The starting design is an 80-residue minibinder modelled against an NAD-dependent epimerase/dehydratase domain-containing protein from Ladona fulva.

Target: MICAQVHSAKLENKPTVQVLGTGKPLRQFIYSKDLGKLIVWVLREYPEVQPIILSVGEEDEVSIKDAAVAIKDAFGYEGELVFDTSAADGQFKKTASNAKLRKYLLDFKFTPFCQAIKETVDWYNENYEHIRK

Starting binder: GKERYVLYIVFEFPDDDDELEIELEVELDDDDDVVIVGKVDDDVTFSLSVNPDGVELKFEGVEGFPFVNSAVVSVRRRSS

The binder's strands lay hydrophobic side chains against the target helix carrying Leu35, Ile39 and Leu43. A loop places binder Phe67 among target Phe29, Tyr31, Phe113, Ala116 and Ile117, and the following strand pairs with target Ile52 and Leu54. All structures and binding outcomes here are computed, not measured. Mutations are always in the binder, and each design is compared with the parent, the best design so far.

Problem 1. What binding outcome is expected from Phe65Lys with Pro66Phe?

Solution. Likely comparable, so the parent stays. Lys65 gives up target Met1, Cys3 and Phe29, while Phe66 trades target Tyr31 for Trp123 and Tyr124, keeping its backbone bond to Ser32. The new aromatic packing may offset the loss.

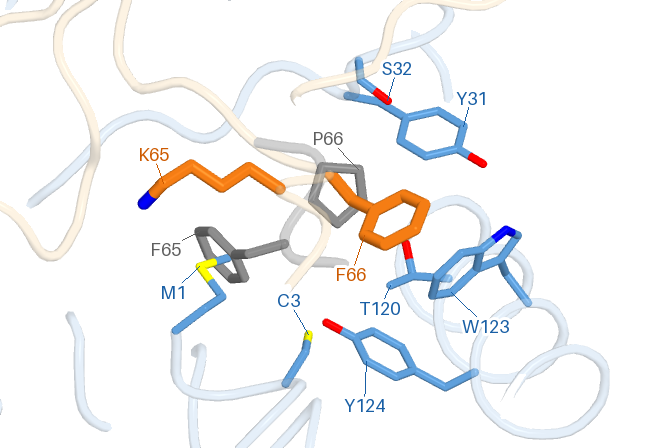
Phe65Lys and Pro66Phe near target Met1, Tyr31 and Trp123, with old side chains gray, new ones orange and target residues blue. Only one of the repeated predictions is pictured each time, with dashes for its possible hydrogen bonds; the description keeps to bonds found in a majority of the models.

Problem 2. Is Val34Leu with Gly64Asp affinity-enhancing, affinity-reducing or neutral?

Solution. Predicted to be affinity-enhancing; this becomes the parent. Asp64 keeps the backbone bond to target Tyr124 and adds packing on Trp123, while binder Glu63 and Asp15 reach target Met1. Leu34 only grazes target Leu43, where valine packed. The loop seems the likelier source of the gain, though neither mutation is tested alone.

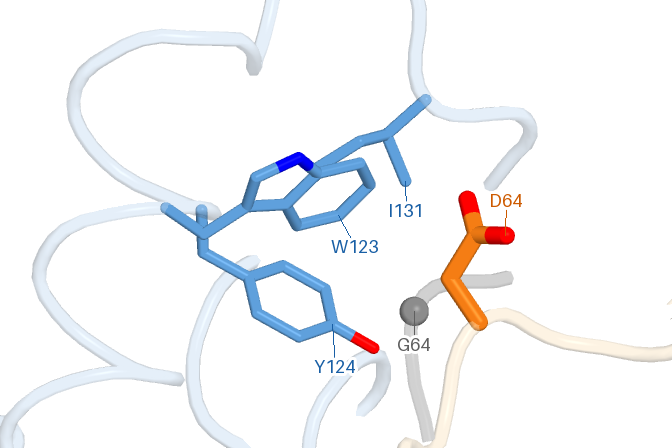
Gly64Asp with target Trp123 and Tyr124.

Problem 3. Is Asp64Gly with Ala71Val favourable or unfavourable?

Solution. Strongly unfavourable in the prediction. Gly64 loses target Trp123 and the bond to Tyr124. Val71 retains alanine's contacts with target Leu35 and Leu54, but its branched side chain may crowd the paired strands.

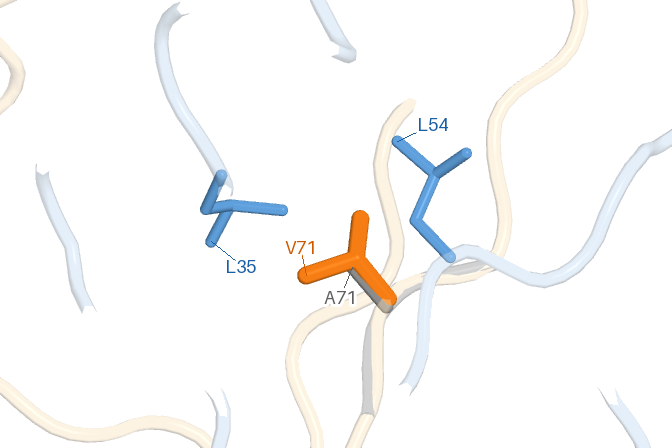
Ala71Val with target Leu35 and Leu54.

Problem 4. Do Phe11Leu, Leu28Asp, Ser70Thr and Ala71Gln improve recognition of the target?

Solution. No, predicted recognition worsens greatly, and the pose is uncertain. In the parent, Phe11 and Ala71 rest on target Leu35, and Leu28 on target Leu43. Polar replacements at 28 and 71 plausibly suit that hydrophobic surface poorly.

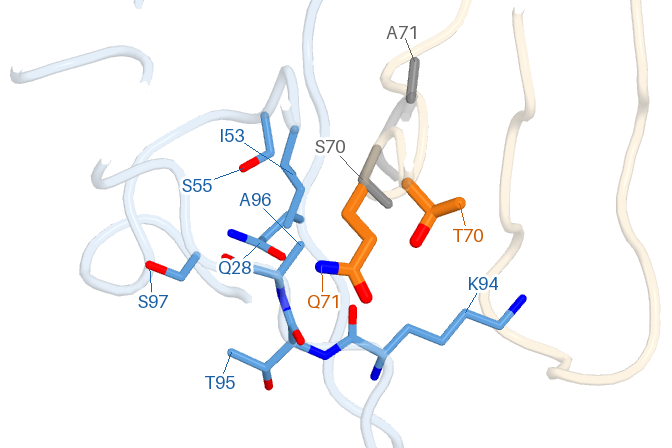
Ala71Gln and Ser70Thr, overlaid on the parent's pose, near target Gln28, Ile53 and Ser55.

Problem 5. In which direction do Pro66His and Val73Met push binding?

Solution. Predicted binding stays about level, and the parent is kept. His66 swaps target Tyr31 for Trp123 and Tyr124, and the longer Met73 additionally reaches target Ile39 and Leu43. Lost contacts at binder Asp64 and Phe65 may cancel these gains.

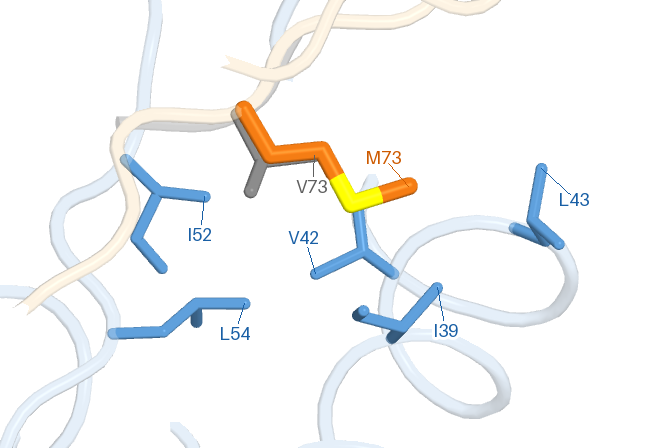
Val73Met with target Ile39, Val42, Leu43 and Leu54.

Problem 6. Good or bad for binding: Leu48Glu with Ser70Thr?

Solution. Very bad, by the prediction. Leu48 covers target Gly36, Ile39 and Val40, whereas Glu48 makes no lasting contact. Position 70 stays marginal, so putting a charge against that nonpolar patch is the likelier cause.

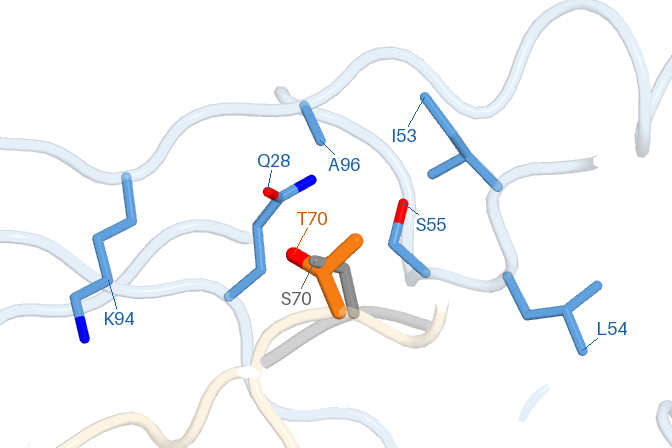
Ser70Thr with target Gln28, Ile53, Leu54 and Ala96.

Problem 7. What outcome is expected from Asp30Ser, Pro66Ala, Ala71Leu and Ser74Val?

Solution. Likely severely impaired, with no reliable pose. The parent's Pro66 lies against target Tyr31 and Thr120, and Ser74 against target Pro51. Position 71 is again enlarged, which fits crowding without establishing it.

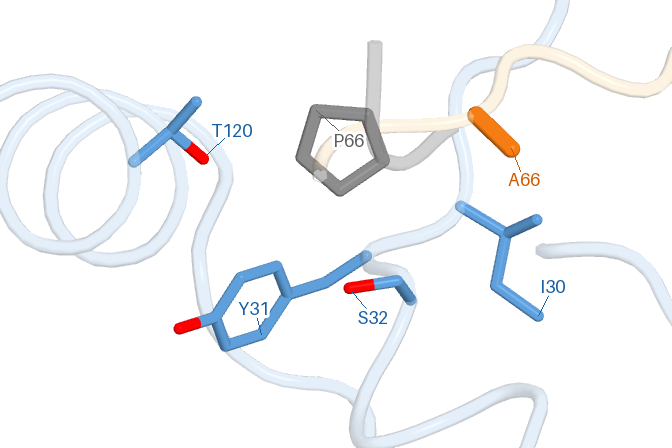
Pro66Ala with target Tyr31, Ser32 and Thr120.

Problem 8. How would you classify the effect of Glu12Arg, Leu28Glu, Glu63Asp and Asp64Gly on affinity?

Solution. Predicted to be affinity-reducing. Glu28 exchanges packing on target Leu43 for a salt bridge to Arg44, and Asp63 takes over the backbone bond to target Tyr124. These apparently fail to repay the lost packing, including that of Asp64 on target Trp123.

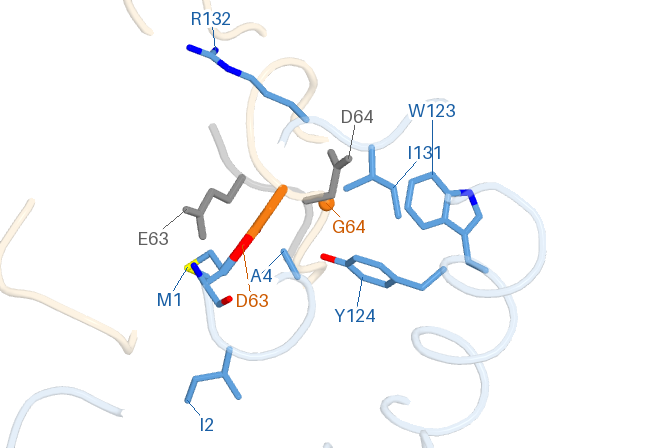
Glu63Asp and Asp64Gly near target Met1, Ala4, Trp123 and Tyr124.

Problem 9. Are Asp17Arg, Val26Phe, Leu48Glu and Val55Glu favourable together?

Solution. Unfavourable, as modelled. Phe26 packs better on target Leu43, but Arg17 forfeits aspartate's salt bridge to target Lys94. Both glutamates give up packing around target Gly36, where charges probably fit poorly.

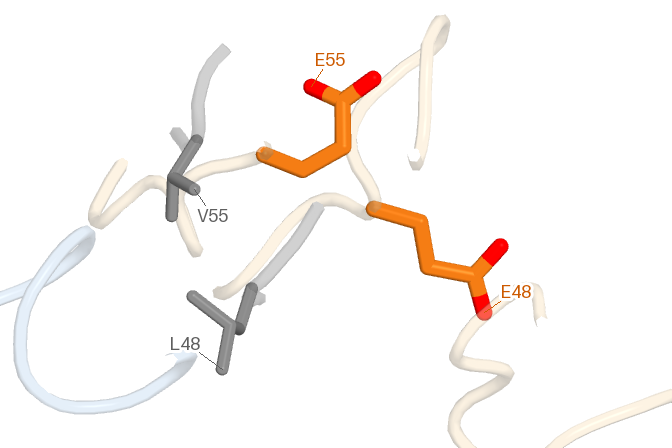
Val55Glu and Leu48Glu, with the parent overlaid on the new pose and no target residue near enough to draw.

Problem 10. Does Pro14Leu with Phe67Ile improve recognition?

Solution. No, computed recognition falls sharply, and the binder cannot be placed with confidence. The parent's Pro14 contacts target Arg27 and Phe29, while Phe67 fills the hydrophobic pocket beside Phe29. Isoleucine may underfill it, and losing proline may loosen its loop.

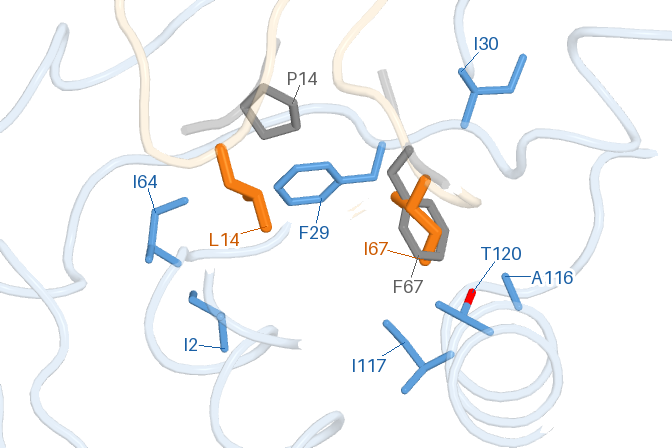
Phe67Ile and Pro14Leu near target Phe29, Ala116 and Ile117.

Problem 11. Which way do Ile9Tyr, Asp16Gln, Val55Tyr and Asn69Leu push binding?

Solution. Steeply downward in the prediction, with a doubtful pose. Leucine cannot reproduce Asn69's side-chain hydrogen bonds to the backbone of target Gln28 and Lys94. Tyrosines may also be too bulky where Ile9 meets target Ile39 and Val55 meets target Gly36.

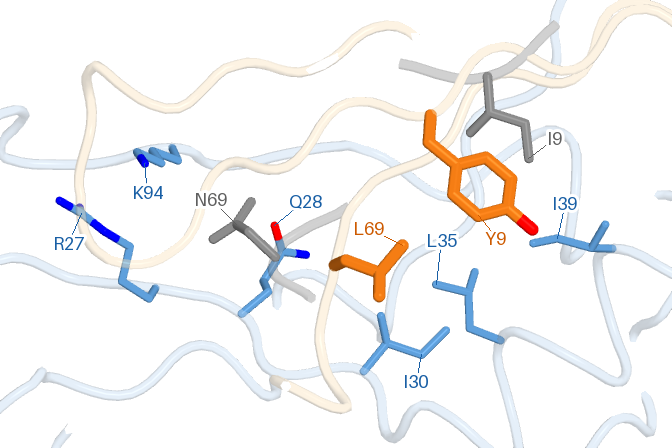
Asn69Leu and Ile9Tyr, overlaid on the parent's pose, near target Gln28, Ile39 and Lys94.

Problem 12. Good or bad for binding: Leu28Pro with Val55Ala?

Solution. Predicted to be bad. Pro28 loses target Leu43, and Ala55 touches target Val40 instead of Gly36 and Lys37. Both shorter side chains probably cover the helix less well.

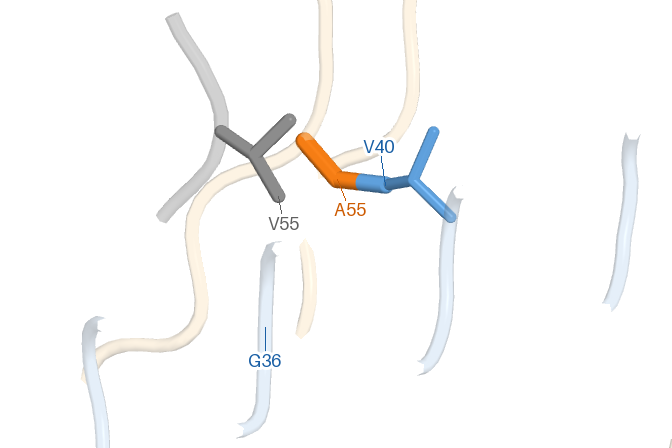
Val55Ala with target Gly36 and Val40, the parent overlaid on the new pose.

Problem 13. What outcome is expected from Leu28Phe, Leu57His, Pro66Phe and Asn69Trp?

Solution. Likely greatly impaired, and no trustworthy pose emerges. Phe66 is tolerated in design 1, so suspicion falls more on the others. Trp69 removes asparagine's bonding amide, and His57 puts a polar ring where leucine meets target Ser32, Leu35 and Gly36.

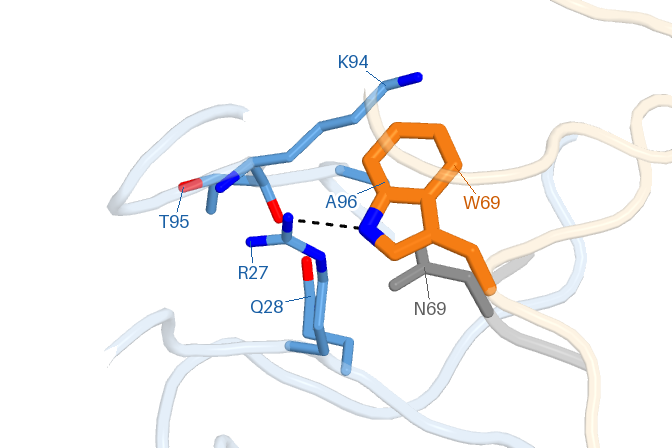
Asn69Trp with target Arg27, Gln28 and Lys94.

Problem 14. Do Asp16Met, Val35Asp, Phe46Met and Arg78Leu enhance affinity, reduce it or leave it alone?

Solution. They are predicted to enhance it, and this becomes the parent. Met16 keeps the backbone bond to target Lys94, and the other positions make no stable target contact before or after. The contacts do not explain the gain.

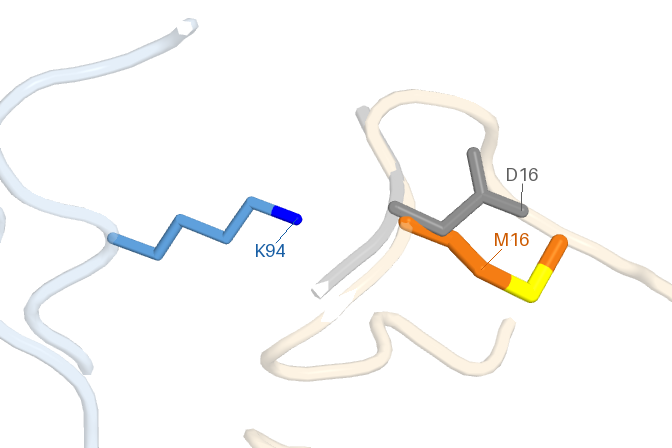
Asp16Met with target Lys94.

Problem 15. Is Glu12Asp with Leu57Val favourable or unfavourable?

Solution. Predicted to be highly unfavourable, although Asp12 gains a salt bridge to target Lys94. Val57 still touches target Leu35 and Gly36 and gains a backbone bond to Ser32, but binder Ala71 loses target Leu35. The shorter valine may disturb neighbouring packing.

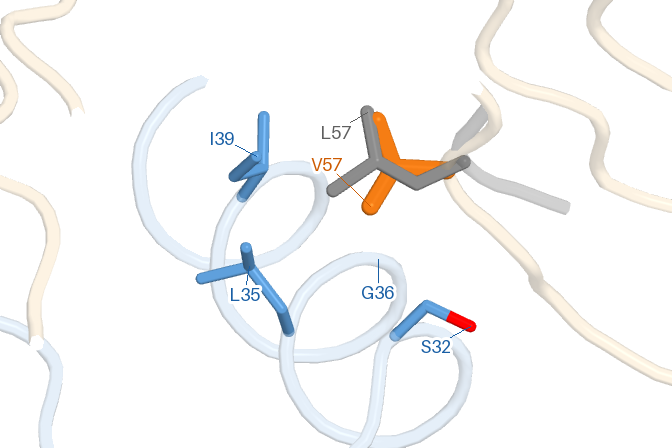
Leu57Val with target Ser32, Leu35 and Gly36.

Problem 16. Does Leu57Val with Glu63Arg improve recognition?

Solution. No, modelled recognition is much poorer. Val57 now packs only on target Ser32, and Arg63 loses glutamate's hydrogen bond to the backbone of target Met1. Two large losses sharing Leu57Val suggest that leucine's reach matters.

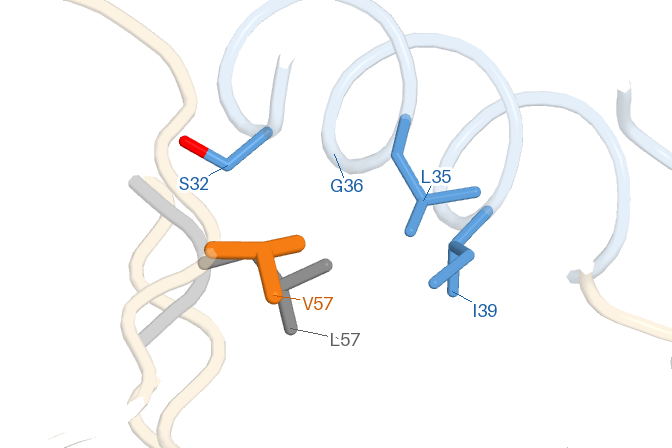
Leu57Val with target Ser32, Leu35, Gly36 and Ile39.

Problem 17. In which direction do Phe13Asp, Leu48Arg, Leu57Phe and Ser70Glu push binding?

Solution. Far downward, by the prediction, and the pose shifts. Arg48 and Phe57 both lose the helix around target Gly36, and Asp13 loses the backbone bond to target Lys94. That helix face seems to accommodate neither charge nor extra bulk.

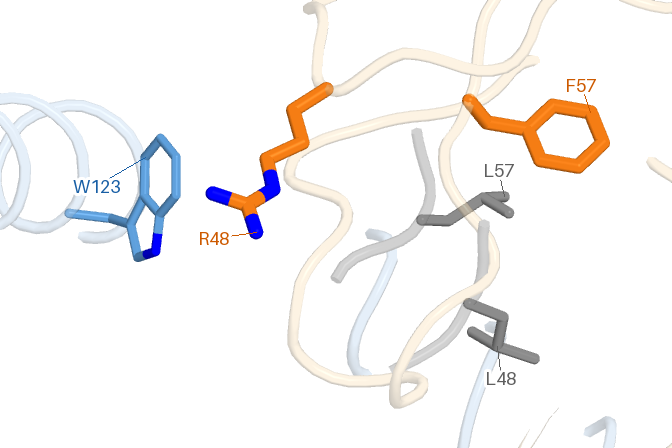
Leu57Phe and Leu48Arg, with the parent overlaid on the new pose and target Trp123 drawn.

Problem 18. Good or bad for binding: Asp31Ser, Leu48Val, Val55Glu and Phe67Trp?

Solution. Predicted to be very bad. Trp67 reaches target Cys3, Ile71 and Thr120 but leaves Phe113. Val48 only brushes the helix, and Glu55 keeps target Lys37 but loses Gly36. Thinner helix packing may outweigh anything the larger ring adds.

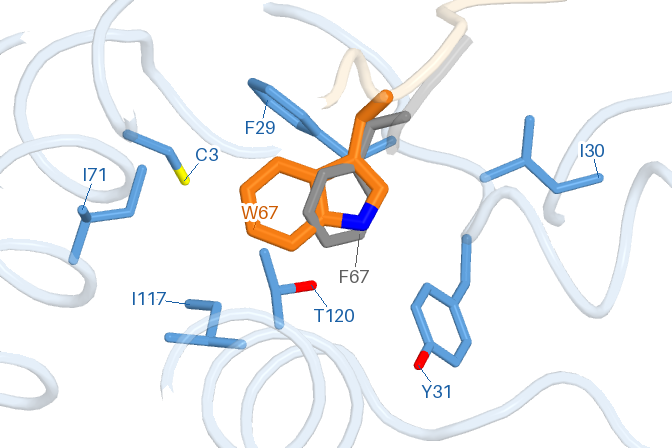
Phe67Trp with target Phe29, Tyr31, Ile71 and Ile117.

The best design overall is design 14, which carries Asp16Met, Val34Leu, Val35Asp, Phe46Met, Gly64Asp and Arg78Leu. It is predicted to bind far better than the start, with a confidently modelled interface.

Final binder: GKERYVLYIVFEFPDMDDELEIELEVELDDDDDLDIVGKVDDDVTMSLSVNPDGVELKFEGVEDFPFVNSAVVSVRRLSS

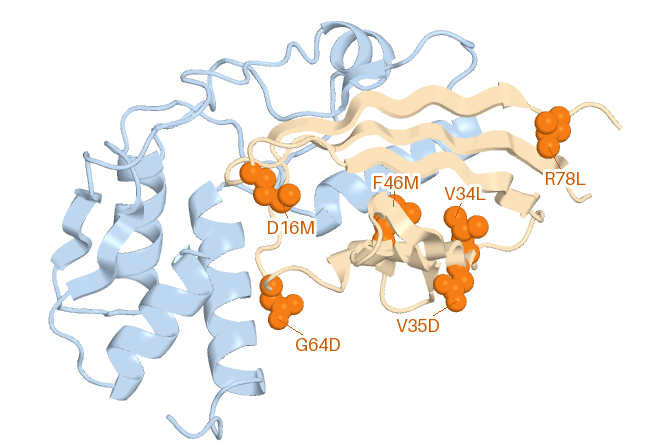
The final complex, target pale blue and binder pale orange, with side chains that differ from the start as orange spheres.

Although mutations always come in groups, the predictions favor a consistent pattern. The target helix from Leu35 to Leu43 wants well-fitted hydrophobic side chains: leucine at binder positions 28, 48 and 57, valine at 55 and a small alanine at 71. The pocket by target Phe29 and Tyr31 favors binder Phe67, with Pro14 nearby. Binder Glu63, Asp64 and Asn69 supply hydrogen bonds to target Met1, Tyr124, Gln28 and Lys94, while positions 66 and 73 can tolerate larger residues.

The predictions argue against charging or shortening the side chains that cover the helix, enlarging position 71, or replacing Asn69 with a hydrophobic residue. New salt bridges do not rescue the designs that lose this packing.